**Mutational note on a 68-residue minibinder modelled against a holo-[acyl-carrier-protein] synthase**

The target is a holo-[acyl-carrier-protein] synthase from an unclassified member of Candidatus Melainabacteria; the sequence used may be one domain of the protein. Enzymes of this family attach the phosphopantetheine arm to acyl carrier protein.

Target sequence: MIENFFIGTDIECIKRFETIKPDDKFSEKVYTNIELEYCFKKQYPAQHLAVRFAAKEAIIKALSASGVLQVNYTDIEIRNDKNNIPTAKVNTNIMKSYKIKISLSHCEDKAIAFVLLEKVE

The site combines the target's N-terminal stretch, Met1 to Cys13, with strand residues Lys101 to Cys107 and Lys110 to Leu116, and with Lys61, Ile85 and Pro86 nearby. It offers greasy side chains (Phe5, Ile7, Phe114, Leu116), acids (Glu3, Asp10, Glu12) and lysines (Lys61, Lys110).

Starting binder sequence: QSEEERLRQYERAFEQMARMAKREAREKGIEISEEELLRKFEEAGRRIFSEEADVERMLRVIRRVLSQ

Co-folded model of the target and the binder:
């Protein structure tokens, strides 16, 4: 049976991100400049940093399940569209074969990401 | 592919996501209630499905997994 959907999830404690600075080695490894600019303009950057990290972890897991490996965090960029809905851009040629749907949310102390990869070829 | 077959594929995907979320919370020592996690899955379902019945169908599968 050929599987049309691949999934990934990730849950993170927001507290983990409260000490992250834009010039930290973690930030350089994980976030694009666009993401850092967006997150650190917010009154409370930690929740925005946490959901983006969770999204990237979930995307990497979904891609791995589909057979796509060796994707760097900075190959993935999370942006909000005109309706403030999060979307992901993944900088790999294989993404031409997939559509990606993400759901990012947080509660008081946790960030959660769900990712659905749909094969389109 | 029939609408029912497509919905069955979504059921399997949501079941897998629920199992993964439970495992990851346990492995990271993150406490999250079944109610809170179910609410987050409802948000995800509403991004995919326009019909309330389809969202409820996915939530039924997820509740079963989360209660195990």
């Amino acid at each position: 049976m050929i599987e049309n959907f691949f999934i990934g999830t990730d849950i993170e404690c927001i507290k983990r991100f409260e000490t992250i600075k834009p010039d930290d080695k973690f930030s350089e490894k994980v976030y694009t400049n666009i993401e850092l600019e967006y997150c650190f303009k917010k009154q409370y950057p930690a929740q925005h940093l946490a959901v983006r990290f969770a999204a990237k972890e979930a995307i990497i897991k979904a891609l791995s399940a589909s057979g796509v490996l060796q994707v760097n965090y900075t190959d993935i960029e999370i942006r909000n569209d005109k309706n403030n809905i999060p979307t992901a851009k993944v900088n790999t040629n294989i993404m031409k074969s997939y559509k990606i749907k993400i759901s990012l949310s947080h509660c008081e102390d946790k960030a959660i990401a769900f990712v659905l990869l749909e094969k389109v070829e | 592919q029939s609408e029912e077959e497509r919905l069955r594929q979504y059921e399997r995907a949501f079941e897998q996501m629920a199992r993964m979320a439970k495992r990851e919370a346990r492995e990271k020592g993150i406490e999250i209630s079944e109610e809170e996690l179910l609410r987050k899955f409802e948000e995800a379902g509403r991004r995919i499905f326009s019909e309330e019945a389809d969202v409820e169908r996915m939530l039924r599968v997820i509740r079963r997994v989360l209660s195990q």

In the starting model, binder helix 1 placed Gln9, Tyr10, Met17 and Met20 along target residues Phe5 to Thr9, while Glu24 and Lys28 paired with charged target residues. Binder helix 2 met the strands around Ser105, Ile112 and Phe114. All mutations below are in the binder, and each step was compared with the best design so far. Both the structures and the effects described here were computed, by predicting each complex and scoring its interface; nothing was measured.

According to the prediction, the A13G variant bound the target worse than the best design so far, and the mutation was dropped. Ala13, on helix 1, had only grazed target residues Phe5, Ile7 and Leu116. With glycine, the binder was no longer placed dependably. So slight a contact does not fully explain the loss; glycine's tendency to loosen helices may have contributed.

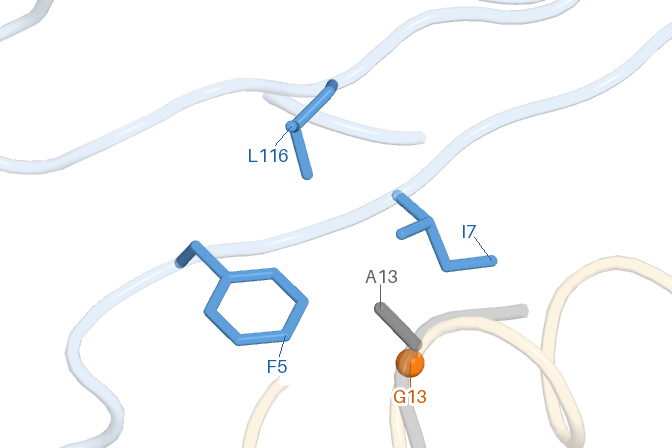
Close-up of A13G near target residues Phe5, Ile7 and Leu116, with the old side chain gray, the new one orange and the target blue. Each close-up shows one of several predicted models, with close polar atoms joined by dashes; a bond that most other predictions lack is treated as absent in the text.

The M17T variant was scored next, and the verdict was strongly detrimental to predicted binding, so Met17 stayed. This helix 1 residue had lain against target residues Ile7 and Thr9. The threonine model gave no reliable placement. Threonine is polar as well as shorter, and a hydroxyl group probably suited the surface of Ile7 poorly.

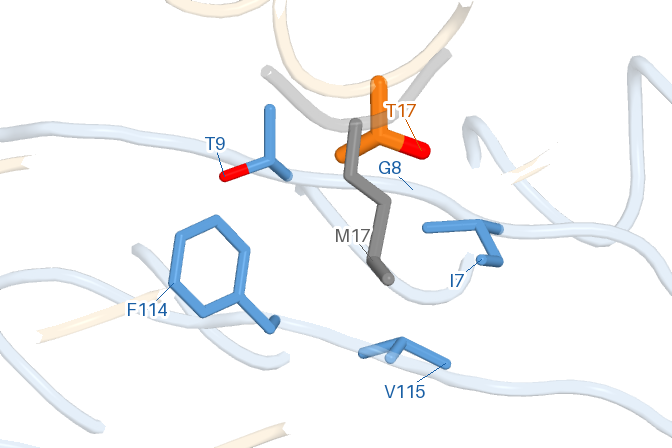
Close-up of M17T near target residues Ile7, Gly8, Thr9, Phe114 and Val115.

With M20Q made, binding to the target was predicted to be better, and the mutation was carried forward. Met20, on helix 1, had made nonpolar contact with target residues Ile7, Gly8 and Thr9. Gln20 kept contact with Gly8 and formed hydrogen bonds to both the side chain and the backbone of Thr9. Binder Glu24 lost its hydrogen bonds to Thr9 and to the Asp10 backbone. The likely gain was a polar side chain facing a polar target residue.

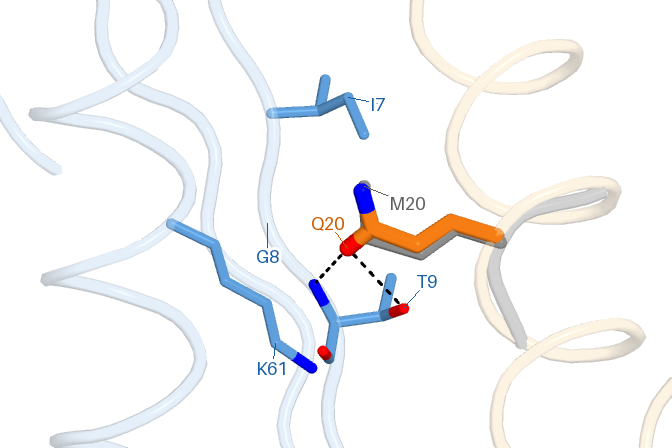
Close-up of M20Q near target residues Ile7, Gly8, Thr9 and Lys61.

The interaction made by the M17I, I32Q, R47I variant was predicted to be far weaker than that of the best design so far, which was retained. Met17 had touched target residues Ile7, Thr9 and Phe114; Ile32, in the loop, had covered Lys110; Arg47, on helix 2, had rested on Ser103. None of the replacements had a trustworthy position in the model. The three changes came together, so the loss cannot be assigned to any one of them.

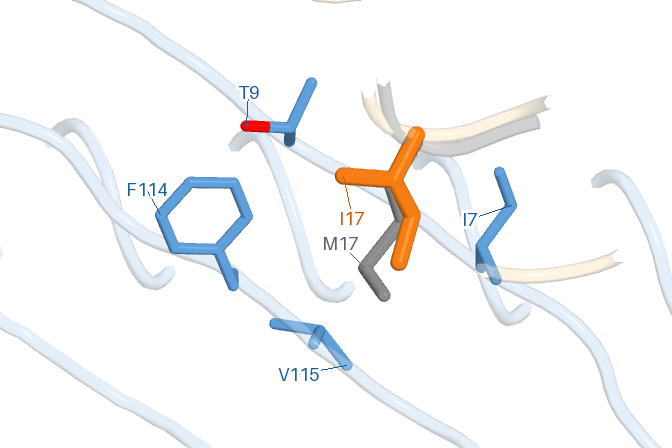
Close-up of M17I near target residues Ile7, Thr9, Phe114 and Val115.

In the E36K variant, the binder's predicted hold on the target was weaker, and Glu36 was kept. This helix 2 residue had formed a salt bridge with target Lys110 and touched Cys107, although it sat near the like-charged Glu108. Lys36 paired with Glu108 instead, and binder Ile32 lost its contact with Lys110. The new salt bridge apparently did not repay the loss of the old one, perhaps because a lysine here also faces the positive charge of Lys110.

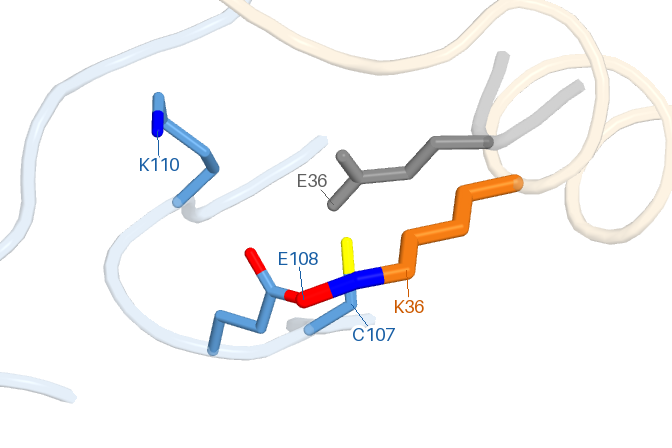
Close-up of E36K near target residues Cys107, Glu108 and Lys110.

According to the prediction, the Q20W variant bound the target far worse than the best design so far, and Gln20 remained. The glutamine had made hydrogen bonds to the side chain and backbone of target Thr9 and had touched Gly8. No dependable arrangement was found with tryptophan. Its large, mostly nonpolar ring system was probably a poor substitute for a compact amide at this spot.

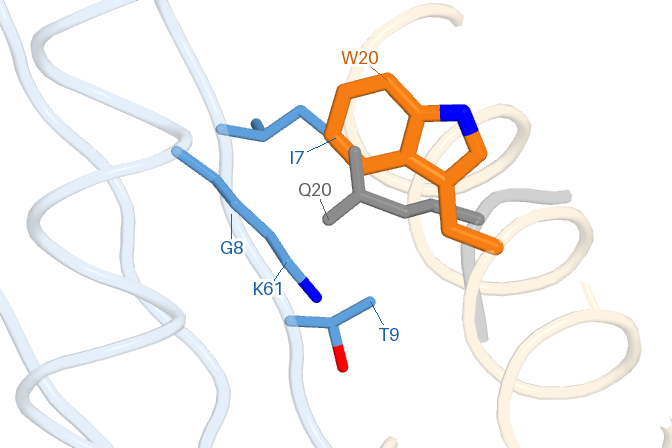
Close-up of Q20W near target residues Ile7, Gly8, Thr9 and Lys61.

The Q9L, M17Y, Q20L variant was scored, and the verdict was strongly detrimental to predicted binding; all three mutations were discarded. On helix 1, Gln9 had contacted target Phe5, Met17 had contacted Ile7, Thr9 and Phe114, and Gln20 had held Thr9 through hydrogen bonds. The model could not settle the new side chains. Leucine cannot form the hydrogen bonds of Gln20, which may be part of the reason, but the step does not separate the three effects.

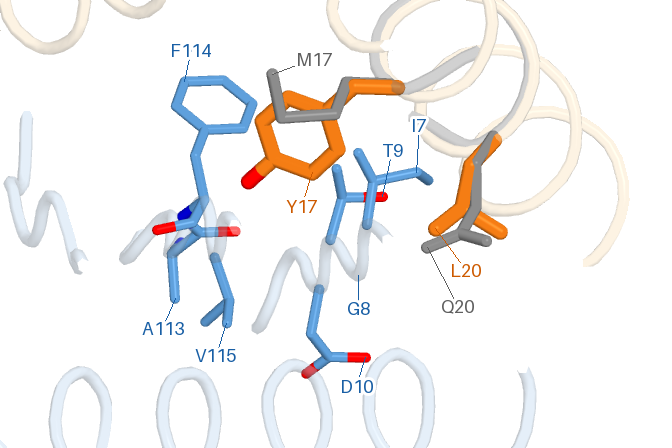
Close-up of M17Y and Q20L, with the variant laid onto the earlier design's pose, near target residues Ile7 to Asp10 and Ala113 to Val115.

With E24R made, binding to the target was predicted to be far poorer, and Glu24 was retained. This helix 1 residue had formed a salt bridge with target Lys61 while lying near the like-charged Asp10. Arg24 reversed the pattern, pairing with Asp10 but sitting close to Lys61. Binder Lys28 also came near target Arg16, another like charge. Binder Gln1 gained a hydrogen bond to target Asn4. Repulsion between positive charges is the likely cost.

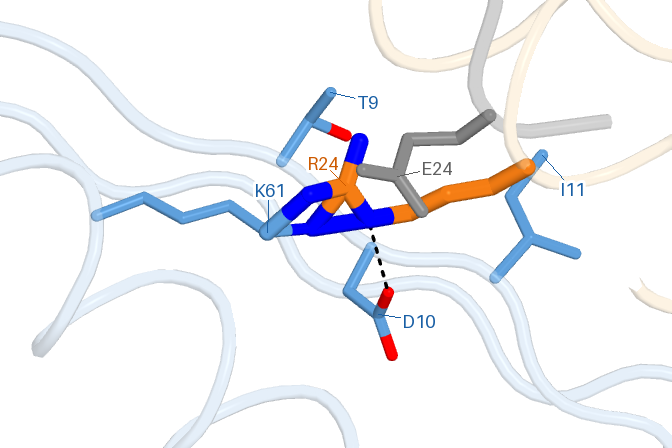
Close-up of E24R near target residues Thr9, Asp10, Ile11 and Lys61.

The interaction made by the Q20D, I30L, R47Y variant was predicted to be far weaker than that of the best design so far, so none of the changes was adopted. Gln20 had bonded to target Thr9, loop residue Ile30 had covered Ile11, Glu12, Cys13 and Lys110, and Arg47 had touched Ser103. The replacements had no dependable placement. Since three positions changed at once, the source of the loss remains open.

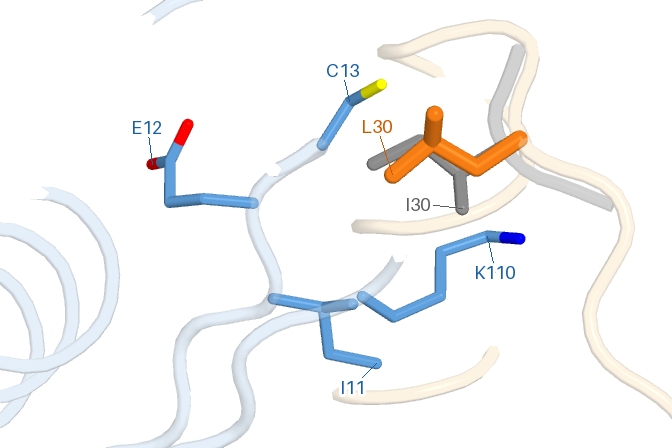
Close-up of I30L near target residues Ile11, Glu12, Cys13 and Lys110.

In the Y10D, K28H, F41L variant, the binder's predicted hold on the target was far weaker, and the design was left unchanged. Tyr10, on helix 1, had covered target residues Phe5 and Leu116; Lys28 had formed salt bridges with Asp10 and Glu12; Phe41, on helix 2, had met Phe114. These contacts had no reliable counterpart afterward. A charged aspartate beside Phe5 and Leu116 is an unpromising match, but its share of the loss is unknown.

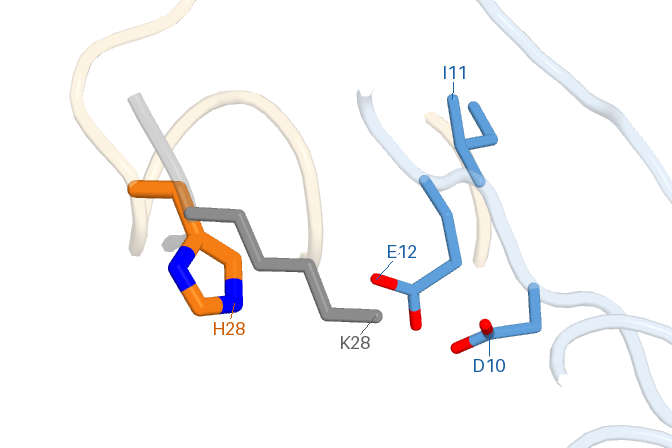
Close-up of K28H, with the variant laid onto the earlier design's pose, near target residues Asp10, Ile11 and Glu12.

According to the prediction, the Y10F, M17A, K40A variant bound the target better than the best design so far, and all three mutations were carried forward. Phe10 kept the contacts with target residues Phe5 and Leu116. Ala17 touched only Ile7. On helix 2, Ala40 kept Ile112 but gave up Ser105, Cys107, Phe114 and a hydrogen bond to the His106 backbone. Elsewhere, binder Ala13 gained contact with Ile7, and Phe14 and Ile48 with Phe114, while Gln16 lost Ile7. Smaller side chains may have let the helices settle closer, but the step does not show which mutation helped.

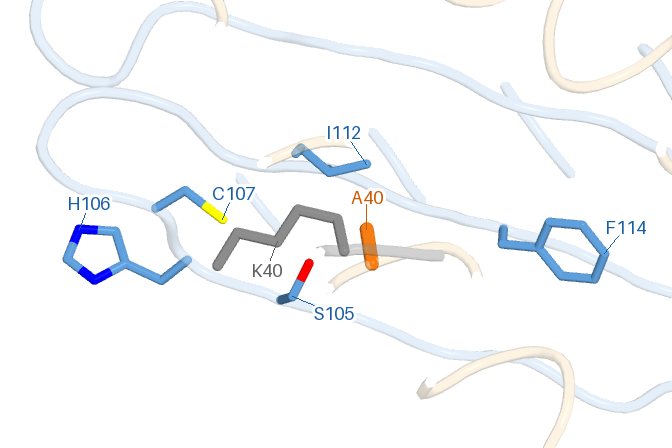
Close-up of K40A near target residues Ser105, His106, Cys107, Ile112 and Phe114.

The A44F variant was scored, and the verdict was beneficial to predicted binding; Phe44 was carried forward. Ala44, on helix 2, had touched only target Phe114. Phe44 reached Ile7, Ser103, Phe114, Val115 and Leu116. Binder Gln9 also gained a hydrogen bond to the Asn4 backbone, and Arg12 a salt bridge with Glu3, while Phe14 and Ile48 lost contact with Phe114. The likely reason is the larger nonpolar surface of an aromatic ring set among mostly greasy target residues.

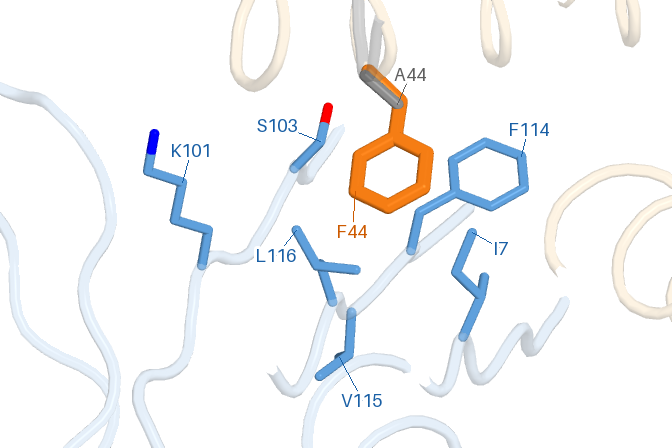
Close-up of A44F near target residues Ile7, Lys101, Ser103, Phe114, Val115 and Leu116.

With E24H made, binding to the target was predicted to be comparable, and Glu24 was kept. His24 exchanged the salt bridge with target Lys61 for hydrogen bonds to Asp10 and to the Ile11 backbone. In the same model, binder Lys28 lost its salt bridges with Asp10 and Glu12. The new polar contacts may have offset the lost ones.

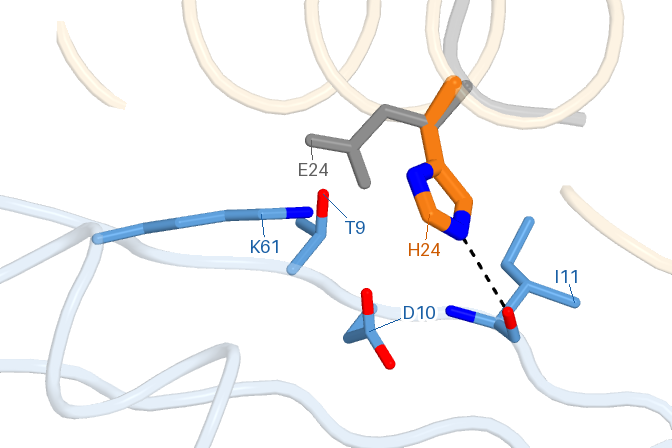
Close-up of E24H near target residues Thr9, Asp10, Ile11 and Lys61.

The interaction made by the R47W variant was predicted to be weaker than that of the best design so far, and Arg47 stayed. In helix 2, the arginine's side chain had bonded to the backbone of target Ile102, and its own backbone had bonded to Lys101. Trp47 kept the first bond, lost the second and gained contact with Ile85 and Lys101. Binder Gln9 also gained a bond to the Ile2 backbone. These contacts do not clearly account for the result.

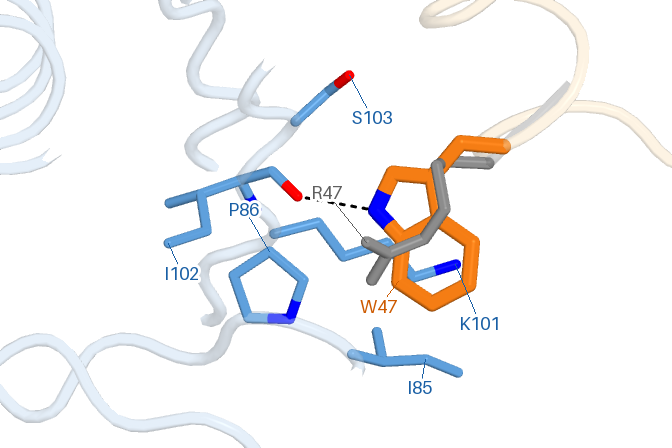
Close-up of R47W near target residues Ile85, Pro86, Lys101, Ile102 and Ser103.

In the E24D variant, the binder's predicted hold on the target was essentially unchanged, and Glu24 was retained. Asp24 preserved the salt bridge with target Lys61, stayed near the like-charged Asp10 and added a hydrogen bond to the Ile11 backbone. Keeping the negative charge probably explains why the shorter acid was tolerated.

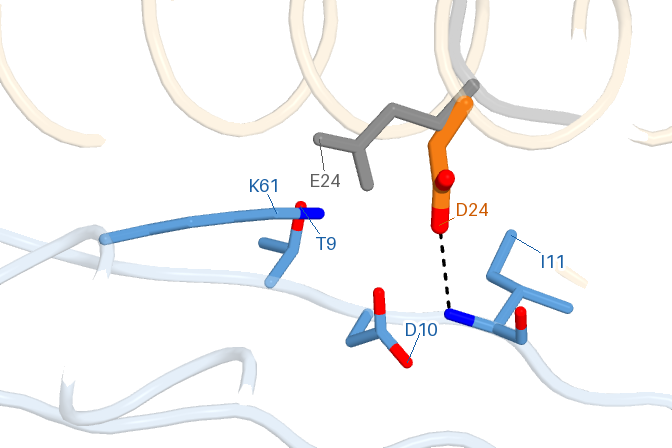
Close-up of E24D near target residues Thr9, Asp10, Ile11 and Lys61.

According to the prediction, the F10Y, A17M, I32L variant bound the target about as well as the best design so far, and it was not adopted. Tyr10 covered target residues Phe5 and Leu116 just as Phe10 had. Met17 added Thr9 to the contact with Ile7, while Leu32 kept Lys110 but lost Ile112. Binder Gln9 lost its bond to the Asn4 backbone. Small gains and losses may have balanced, though the three changes were not separated.

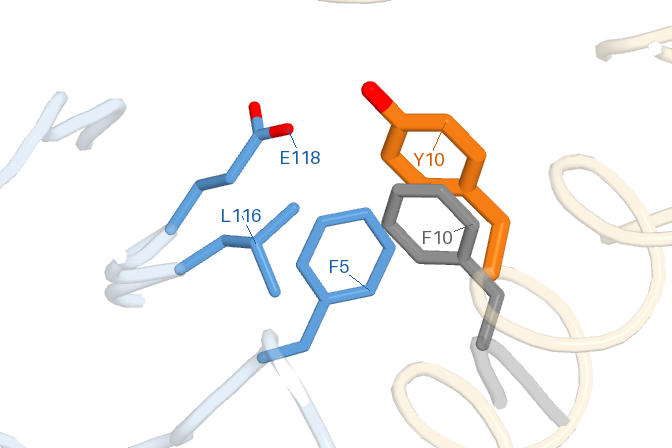
Close-up of F10Y near target residues Phe5, Leu116 and Glu118.

The F14V variant was scored, and the verdict was inconsequential for predicted binding; Phe14 was kept. This helix 1 residue had touched target Ile7, a contact that valine reduced to a graze. Binder Gln1 gained hydrogen bonds to Asn4 and to the Ile2 backbone, and Arg6 a salt bridge with Glu118. These additions may have compensated for the smaller side chain.

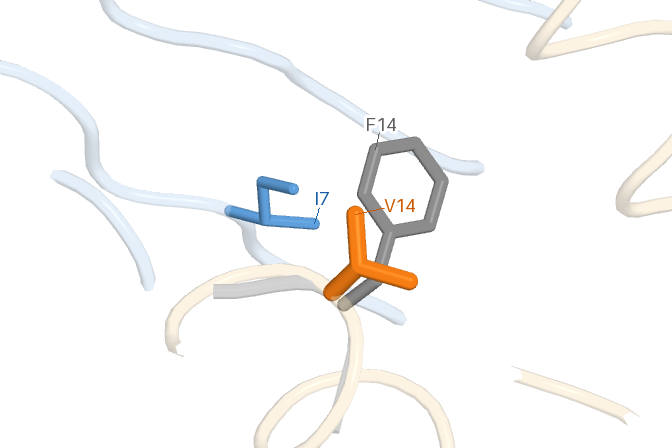
Close-up of F14V near target residue Ile7.

With F10L, E24Q and K28G made together, binding to the target was predicted to be poorer, and the best design so far stood. Leu10 still covered target residues Phe5 and Leu116. Gln24 lost the salt bridge with Lys61 but bonded to Asp10 and the Ile11 backbone. Gly28 kept no steady contact where Lys28 had paired with Asp10 and Glu12. Losing that charged side chain may have mattered, but the step does not isolate it.

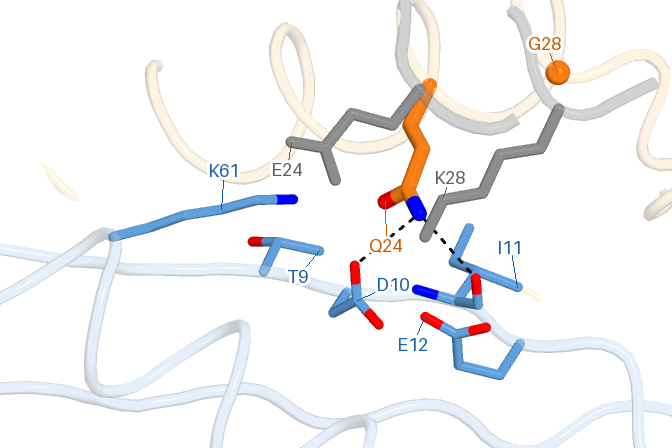
Close-up of E24Q and K28G near target residues Thr9, Asp10, Ile11, Glu12 and Lys61.

The best design overall was therefore the one reached with A44F, carrying Y10F, M17A, M20Q, K40A and A44F relative to the start. It was predicted to bind far better than the starting design, with a confidently modelled interface.

Final binder sequence: QSEEERLRQFERAFEQAARQAKREAREKGIEISEEELLRAFEEFGRRIFSEEADVERMLRVIRRVLSQ

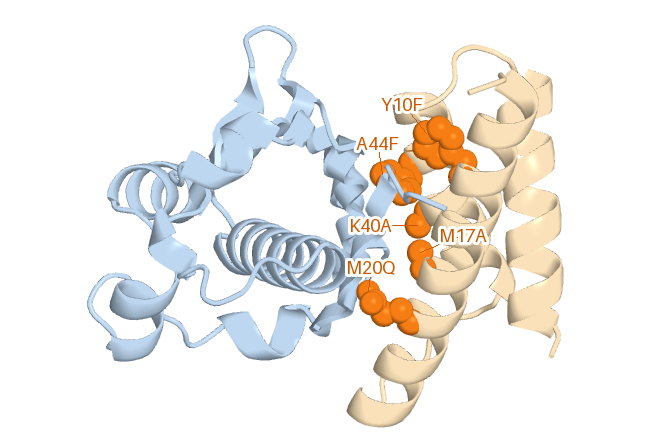
The whole final complex, with the target pale blue, the binder pale orange and the side chains that differ from the start shown as orange spheres.

Taken together, the predictions favor a binder that matches greasy, polar and charged patches separately. Against target residues Phe5 and Leu116, binder position 10 favors a ring; phenylalanine and tyrosine both served, and leucine kept the contacts but was tried only in a weaker combination. Position 44 favors phenylalanine, which spans Ile7, Phe114, Val115 and Leu116. Position 17 is best kept nonpolar: threonine alone was far worse, whereas alanine and methionine each appeared in well-predicted combinations. Alanine is acceptable at position 40, though its own contribution is unproven.

Beside target Thr9, position 20 favors glutamine over methionine or tryptophan; leucine and aspartate failed only in combinations. Near Lys61 and Asp10, position 24 accepts glutamate, aspartate or histidine, but arginine should be avoided. Position 36 favors glutamate facing Lys110, and position 47 favors arginine over tryptophan beside Lys101 and Ile102. Lysine at position 28 is a sensible default opposite Asp10 and Glu12, but the evidence is indirect: its replacements were never tested alone, and the histidine variant at position 24 held its predicted strength without those salt bridges. Glycine at position 13 is best avoided, while position 14 tolerates valine.